Mutating a nanobody against a bacterial endonuclease domain-containing protein

The most distinctive residue of the site on this target, a bacterial endonuclease domain-containing protein, was a loop serine that hydrogen-bonded to the backbone of both CDR1 and CDR3 of the starting nanobody. All structures and binding outcomes here were computed, not measured.

Target: MDAGRIRGTTPNIVAAARQLRQNLTPAEKILWEALKKRQLKGWKFRIQPPIESFIVDFYCPEYRLVIELDGGIHDRQVEYDAARTEKLNQLGYRVIRFRNREVMTNLSRVLQQISHTIEN

Starting nanobody: EVQLVESGGGLVQPGGSLRLSCAASGFTFSIYAMSWVRQAPGKGLEWIGRIYTDGITFYNPSLKSLVTISRDNSKNTLYLQMNSLRAEDTATYYCATLLFLKSEPRYGYWGQGTTVTVSS

Numbering runs sequentially along each chain and follows no antibody scheme. That serine was target S53. The nanobody's CDR3 ran past it along target F54, I55 and D57, while CDR2 faced the helix carrying target K87.

The first mutant was E104G in CDR3, where the glutamate had only grazed target Y80. It was a better predicted binder than the start and became the best design so far. The glycine stayed just as peripheral, but binder I31 gained backbone hydrogen bonding to target S53, while binder Y32 lost its contact there. Glycine may have let the loop settle more comfortably.

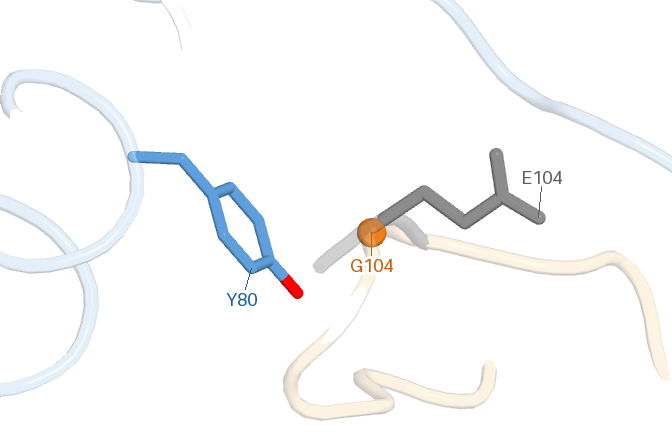
E104G beside target Y80, with the old side chain in gray, the new residue in orange and the target in blue. Here and below, any dashes link polar atoms that lie close in one sampled model; the text goes by what most predictions agree on, which may be fewer bonds.

Y52E replaced a CDR2 tyrosine that rested against target K87. Predicted binding was reduced. The glutamate kept that contact and even added a salt bridge to the lysine, so the charge pair probably did not make up for the aromatic surface removed.

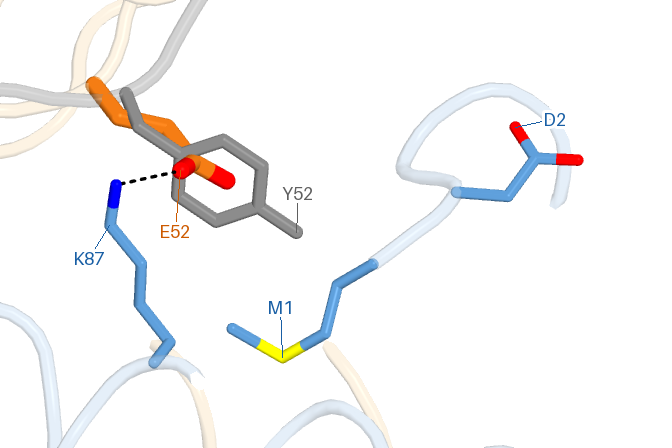
Y52E with target M1, D2 and K87.

G104M put methionine in place of the glycine at the edge of target Y80. This was a far poorer predicted binder. The complex could not be modelled reliably, leaving no contacts to explain the drop.

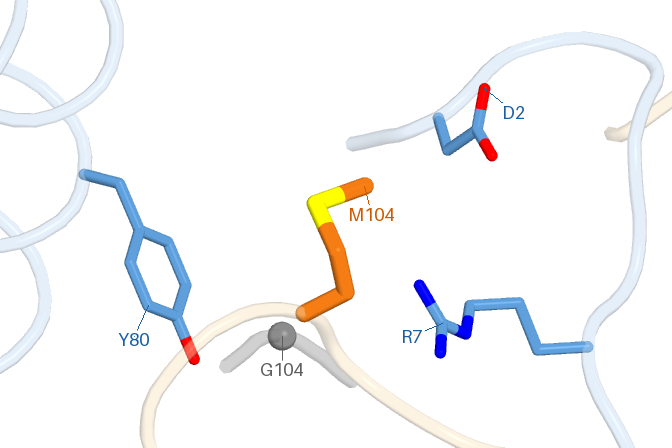
G104M with target D2, R7 and Y80.

Y107E changed a CDR3 tyrosine that lay against target I6 and paired its backbone with those of target G8 and T10. Predicted binding fell sharply, and no dependable arrangement of the two proteins emerged. The ring may have helped hold the backbones in register.

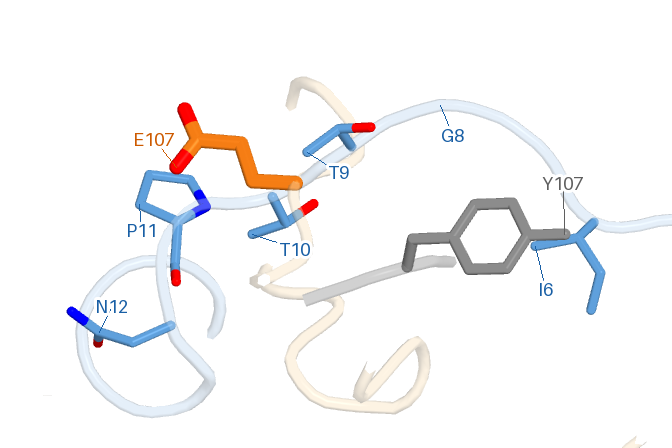
Y107E laid onto the earlier design's pose, with target I6, G8, T9, T10, P11 and N12.

Y107R put the opposite charge in place of the same tyrosine beside target I6. It was a much poorer predicted binder, with no trustworthy placement. Since both charges fared badly, loss of the aromatic ring seemed a likelier cause than the sign of the charge.

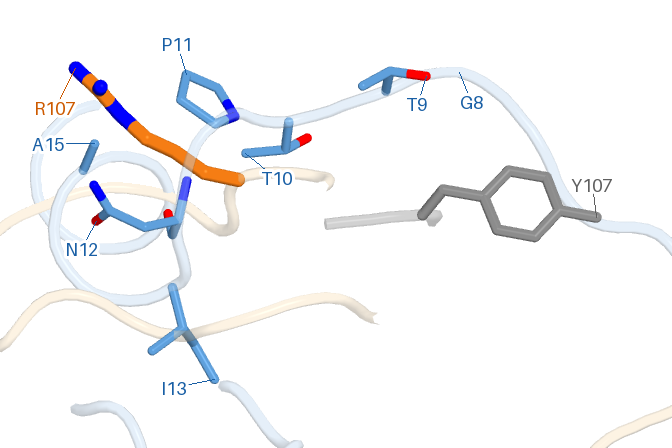
Y107R laid onto the earlier design's pose, with target G8 through I13 and A15.

G104Y exchanged the glycine skimming target Y80 for a large aromatic residue. Predicted binding was greatly reduced. The binding mode became uncertain, so nothing suggested that the two tyrosines could stack usefully.

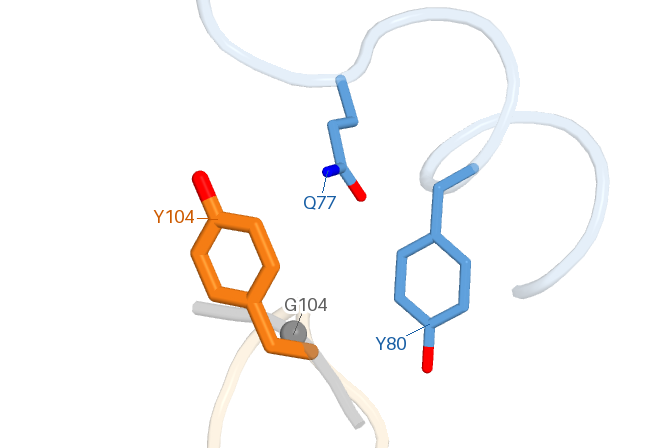
G104Y with target Q77 and Y80.

K102W replaced a CDR3 lysine that formed salt bridges with target E28 and D57 and hydrogen-bonded to the backbone of target L69, while its own backbone bonded to target Q77. The result was a far poorer predicted binder that could not be placed with confidence. A bulky, neutral indole presumably could not stand in for an ammonium group in this acidic spot.

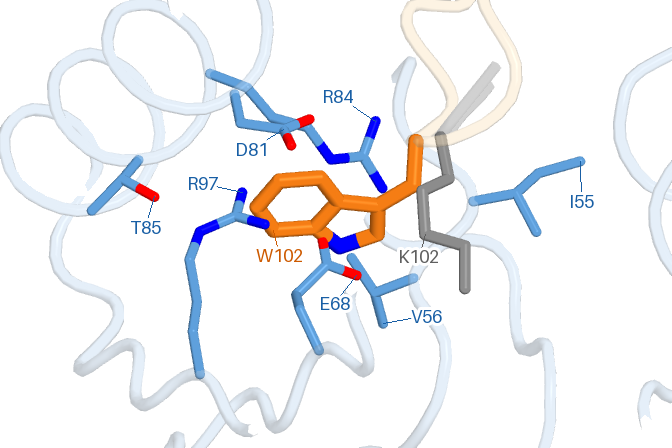
K102W laid onto the earlier design's pose, with target I55, V56, E68, D81, R84, T85 and R97.

In CDR1, A33R lengthened an alanine whose backbone hydrogen-bonded to target S53. Predicted binding dropped steeply, with no reliable complex to inspect. Where the backbone approached the target so closely, there may have been no room for arginine.

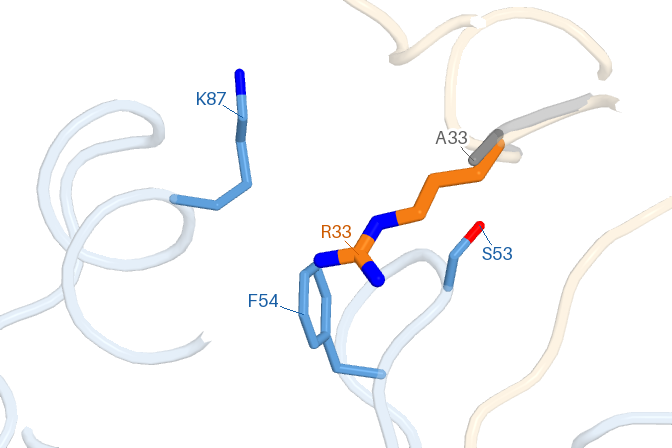
A33R laid onto the earlier design's pose, with target S53, F54 and K87.

D54W swapped out the CDR2 aspartate that formed a salt bridge with target K87. This made a much poorer predicted binder, and its position on the target was unresolved. The lost charge, the added bulk or both could have been responsible.

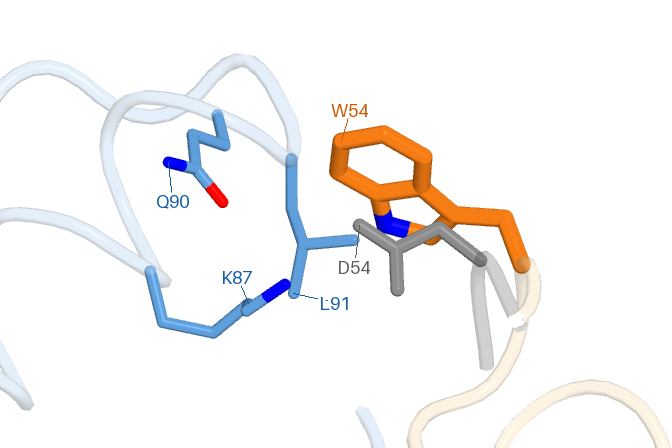
D54W laid onto the earlier design's pose, with target K87, Q90 and L91.

Y109N shortened a CDR3 tyrosine that leaned on target N12. Predicted binding was about unchanged, and the mutation was not kept. The asparagine only brushed N12. Binder I31 also lost a hydrogen bond to target S53, and binder L99 and Y107 lost interactions with target T10, suggesting some slack in these contacts.

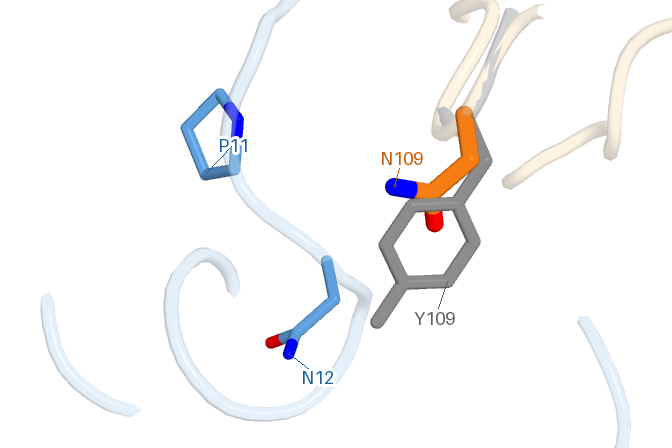
Y109N with target P11 and N12.

S103R enlarged a CDR3 serine in marginal contact with target Q77 and Y80. The mutant was a poorer predicted binder. Arginine engaged those residues no more closely, so it probably brought the costs of a long charged chain without finding a partner.

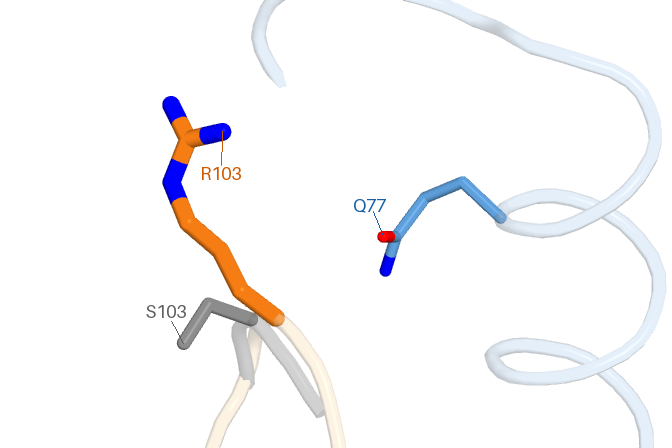
S103R with target Q77.

T53S removed a methyl group from the binder's CDR2 threonine, which sat just within reach of target E52 and L91. Predicted binding improved, and T53S joined E104G in the best design so far. The new serine hydrogen-bonded to target E52, although binder I31 lost its backbone bonding to target S53. Without the methyl, the hydroxyl may have turned more freely toward the carboxylate.

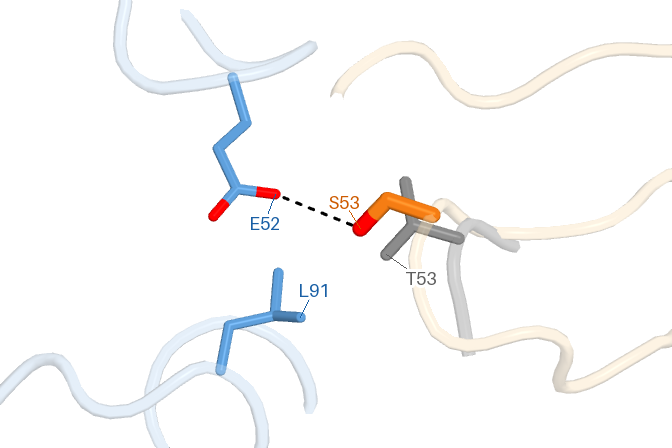
T53S with target E52 and L91.

F100V altered the middle of CDR3. The phenylalanine lay against target S53 and F54, paired its backbone with those of target S53 and I55, and made a backbone hydrogen bond to target R84. A large reduction in predicted binding followed. Valine kept the S53 and F54 contacts but lost the bonds to I55 and R84, and binder W110 lost its bond to target T9. The short side chain may have been too small to keep the backbone seated.

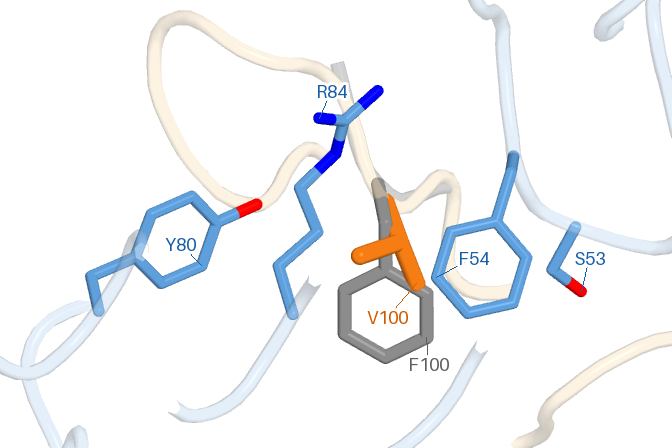
F100V with target S53, F54, Y80 and R84.

Next door, L99I reshaped a leucine that touched target T10 and I13. This was a better predicted binder, and the mutation was carried forward. Isoleucine kept both contacts and also reached target N12 and I55, while binder F100 picked up target M1. The two side chains are isomers, so the gain most likely came from a better fit of shape.

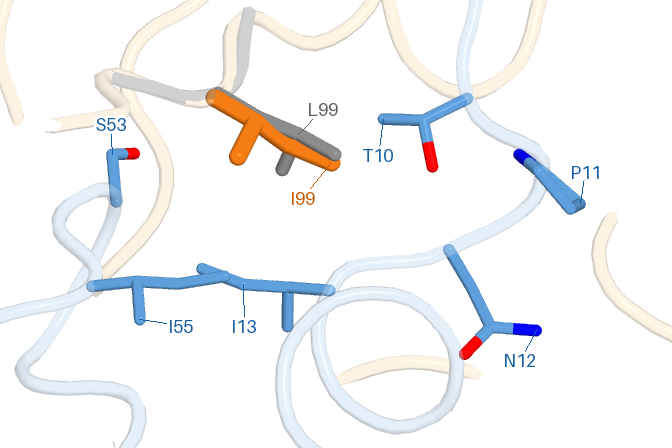
L99I with target T10, P11, N12, I13, S53 and I55.

G104H, made with T53S and L99I in place, replaced the glycine that still just reached target Y80. Predicted binding hardly moved, so glycine stayed. Histidine was equally peripheral, and the backbone of binder S103 gained a hydrogen bond to target Q77. Size alone therefore could not explain the results with methionine and tyrosine. Histidine's particular shape and polarity, or the changed background, may have made the difference.

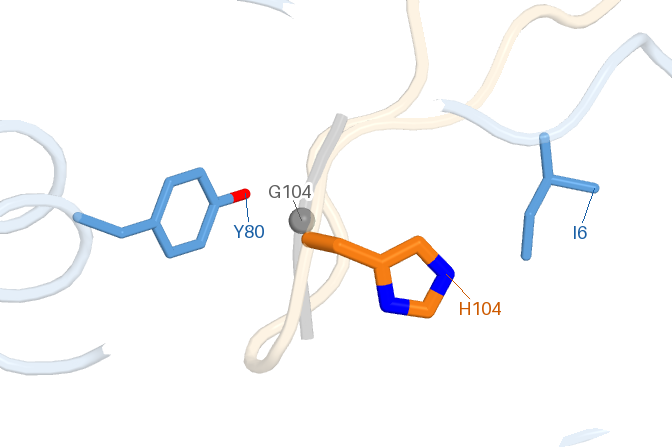
G104H with target I6 and Y80.

F100I replaced the phenylalanine that now rested on target M1, S53 and F54. Predicted binding was essentially unchanged, and phenylalanine was retained. Isoleucine lost M1 but preserved the backbone bonds to target S53, I55 and R84. Contacts near the target's N-terminus shuffled: binder L45 and W110 met target I6 as binder P105 left it, binder I99 left target T10, and binder Y107 traded a bond to target G8 for another to T10. An aromatic ring was apparently dispensable here. Isoleucine's extra carbon may explain its advantage over valine, but only this mutant also carried L99I, so the comparison was not clean.

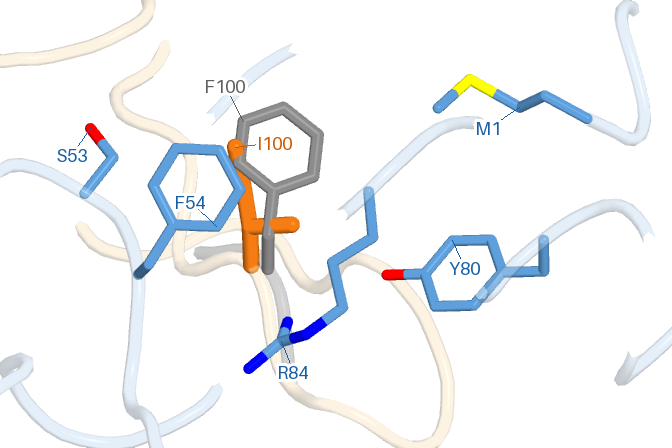
F100I with target M1, S53, F54, Y80 and R84.

The best design overall combined T53S, L99I and E104G. It was a far better predicted binder than the start, with a confidently modelled interface.

Final nanobody: EVQLVESGGGLVQPGGSLRLSCAASGFTFSIYAMSWVRQAPGKGLEWIGRIYSDGITFYNPSLKSLVTISRDNSKNTLYLQMNSLRAEDTATYYCATLIFLKSGPRYGYWGQGTTVTVSS

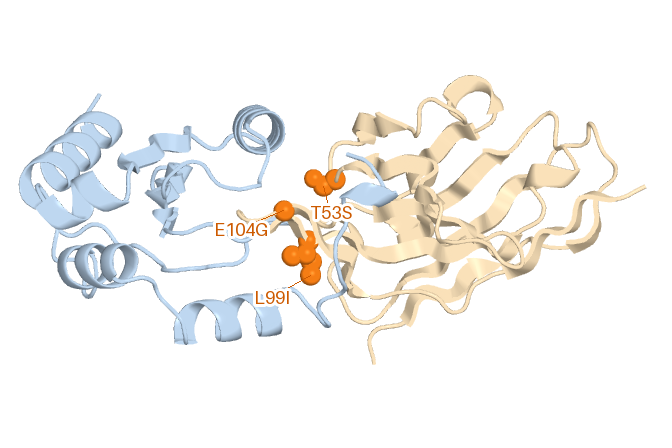
The final complex, with the target in pale blue, the binder in pale orange and the changes T53S, L99I and E104G as orange spheres.

For this target, the predictions favored a CDR3 that paired its backbone with target S53 and I55 on one side and target G8 and T10 on the other. In the binder, that went with isoleucine at 99, a sizeable hydrophobic residue such as phenylalanine or isoleucine at 100, lysine at 102 facing target D57, and tyrosine at 107. Glycine was the preferred residue at 104, with histidine comparable in the final background, and position 109 tolerated asparagine. Outside CDR3, the predictions favored a small alanine at 33, tyrosine at 52 and aspartate at 54 against target K87, and serine at 53 to bond with target E52.

They argued against charges at binder position 107, valine at 100, methionine or tyrosine at 104, tryptophan in place of the salt-bridging residues at 54 and 102, and arginine at 33 or 103. They also disfavored glutamate at 52 despite its new salt bridge, a reminder that an added contact did not always mean better predicted binding.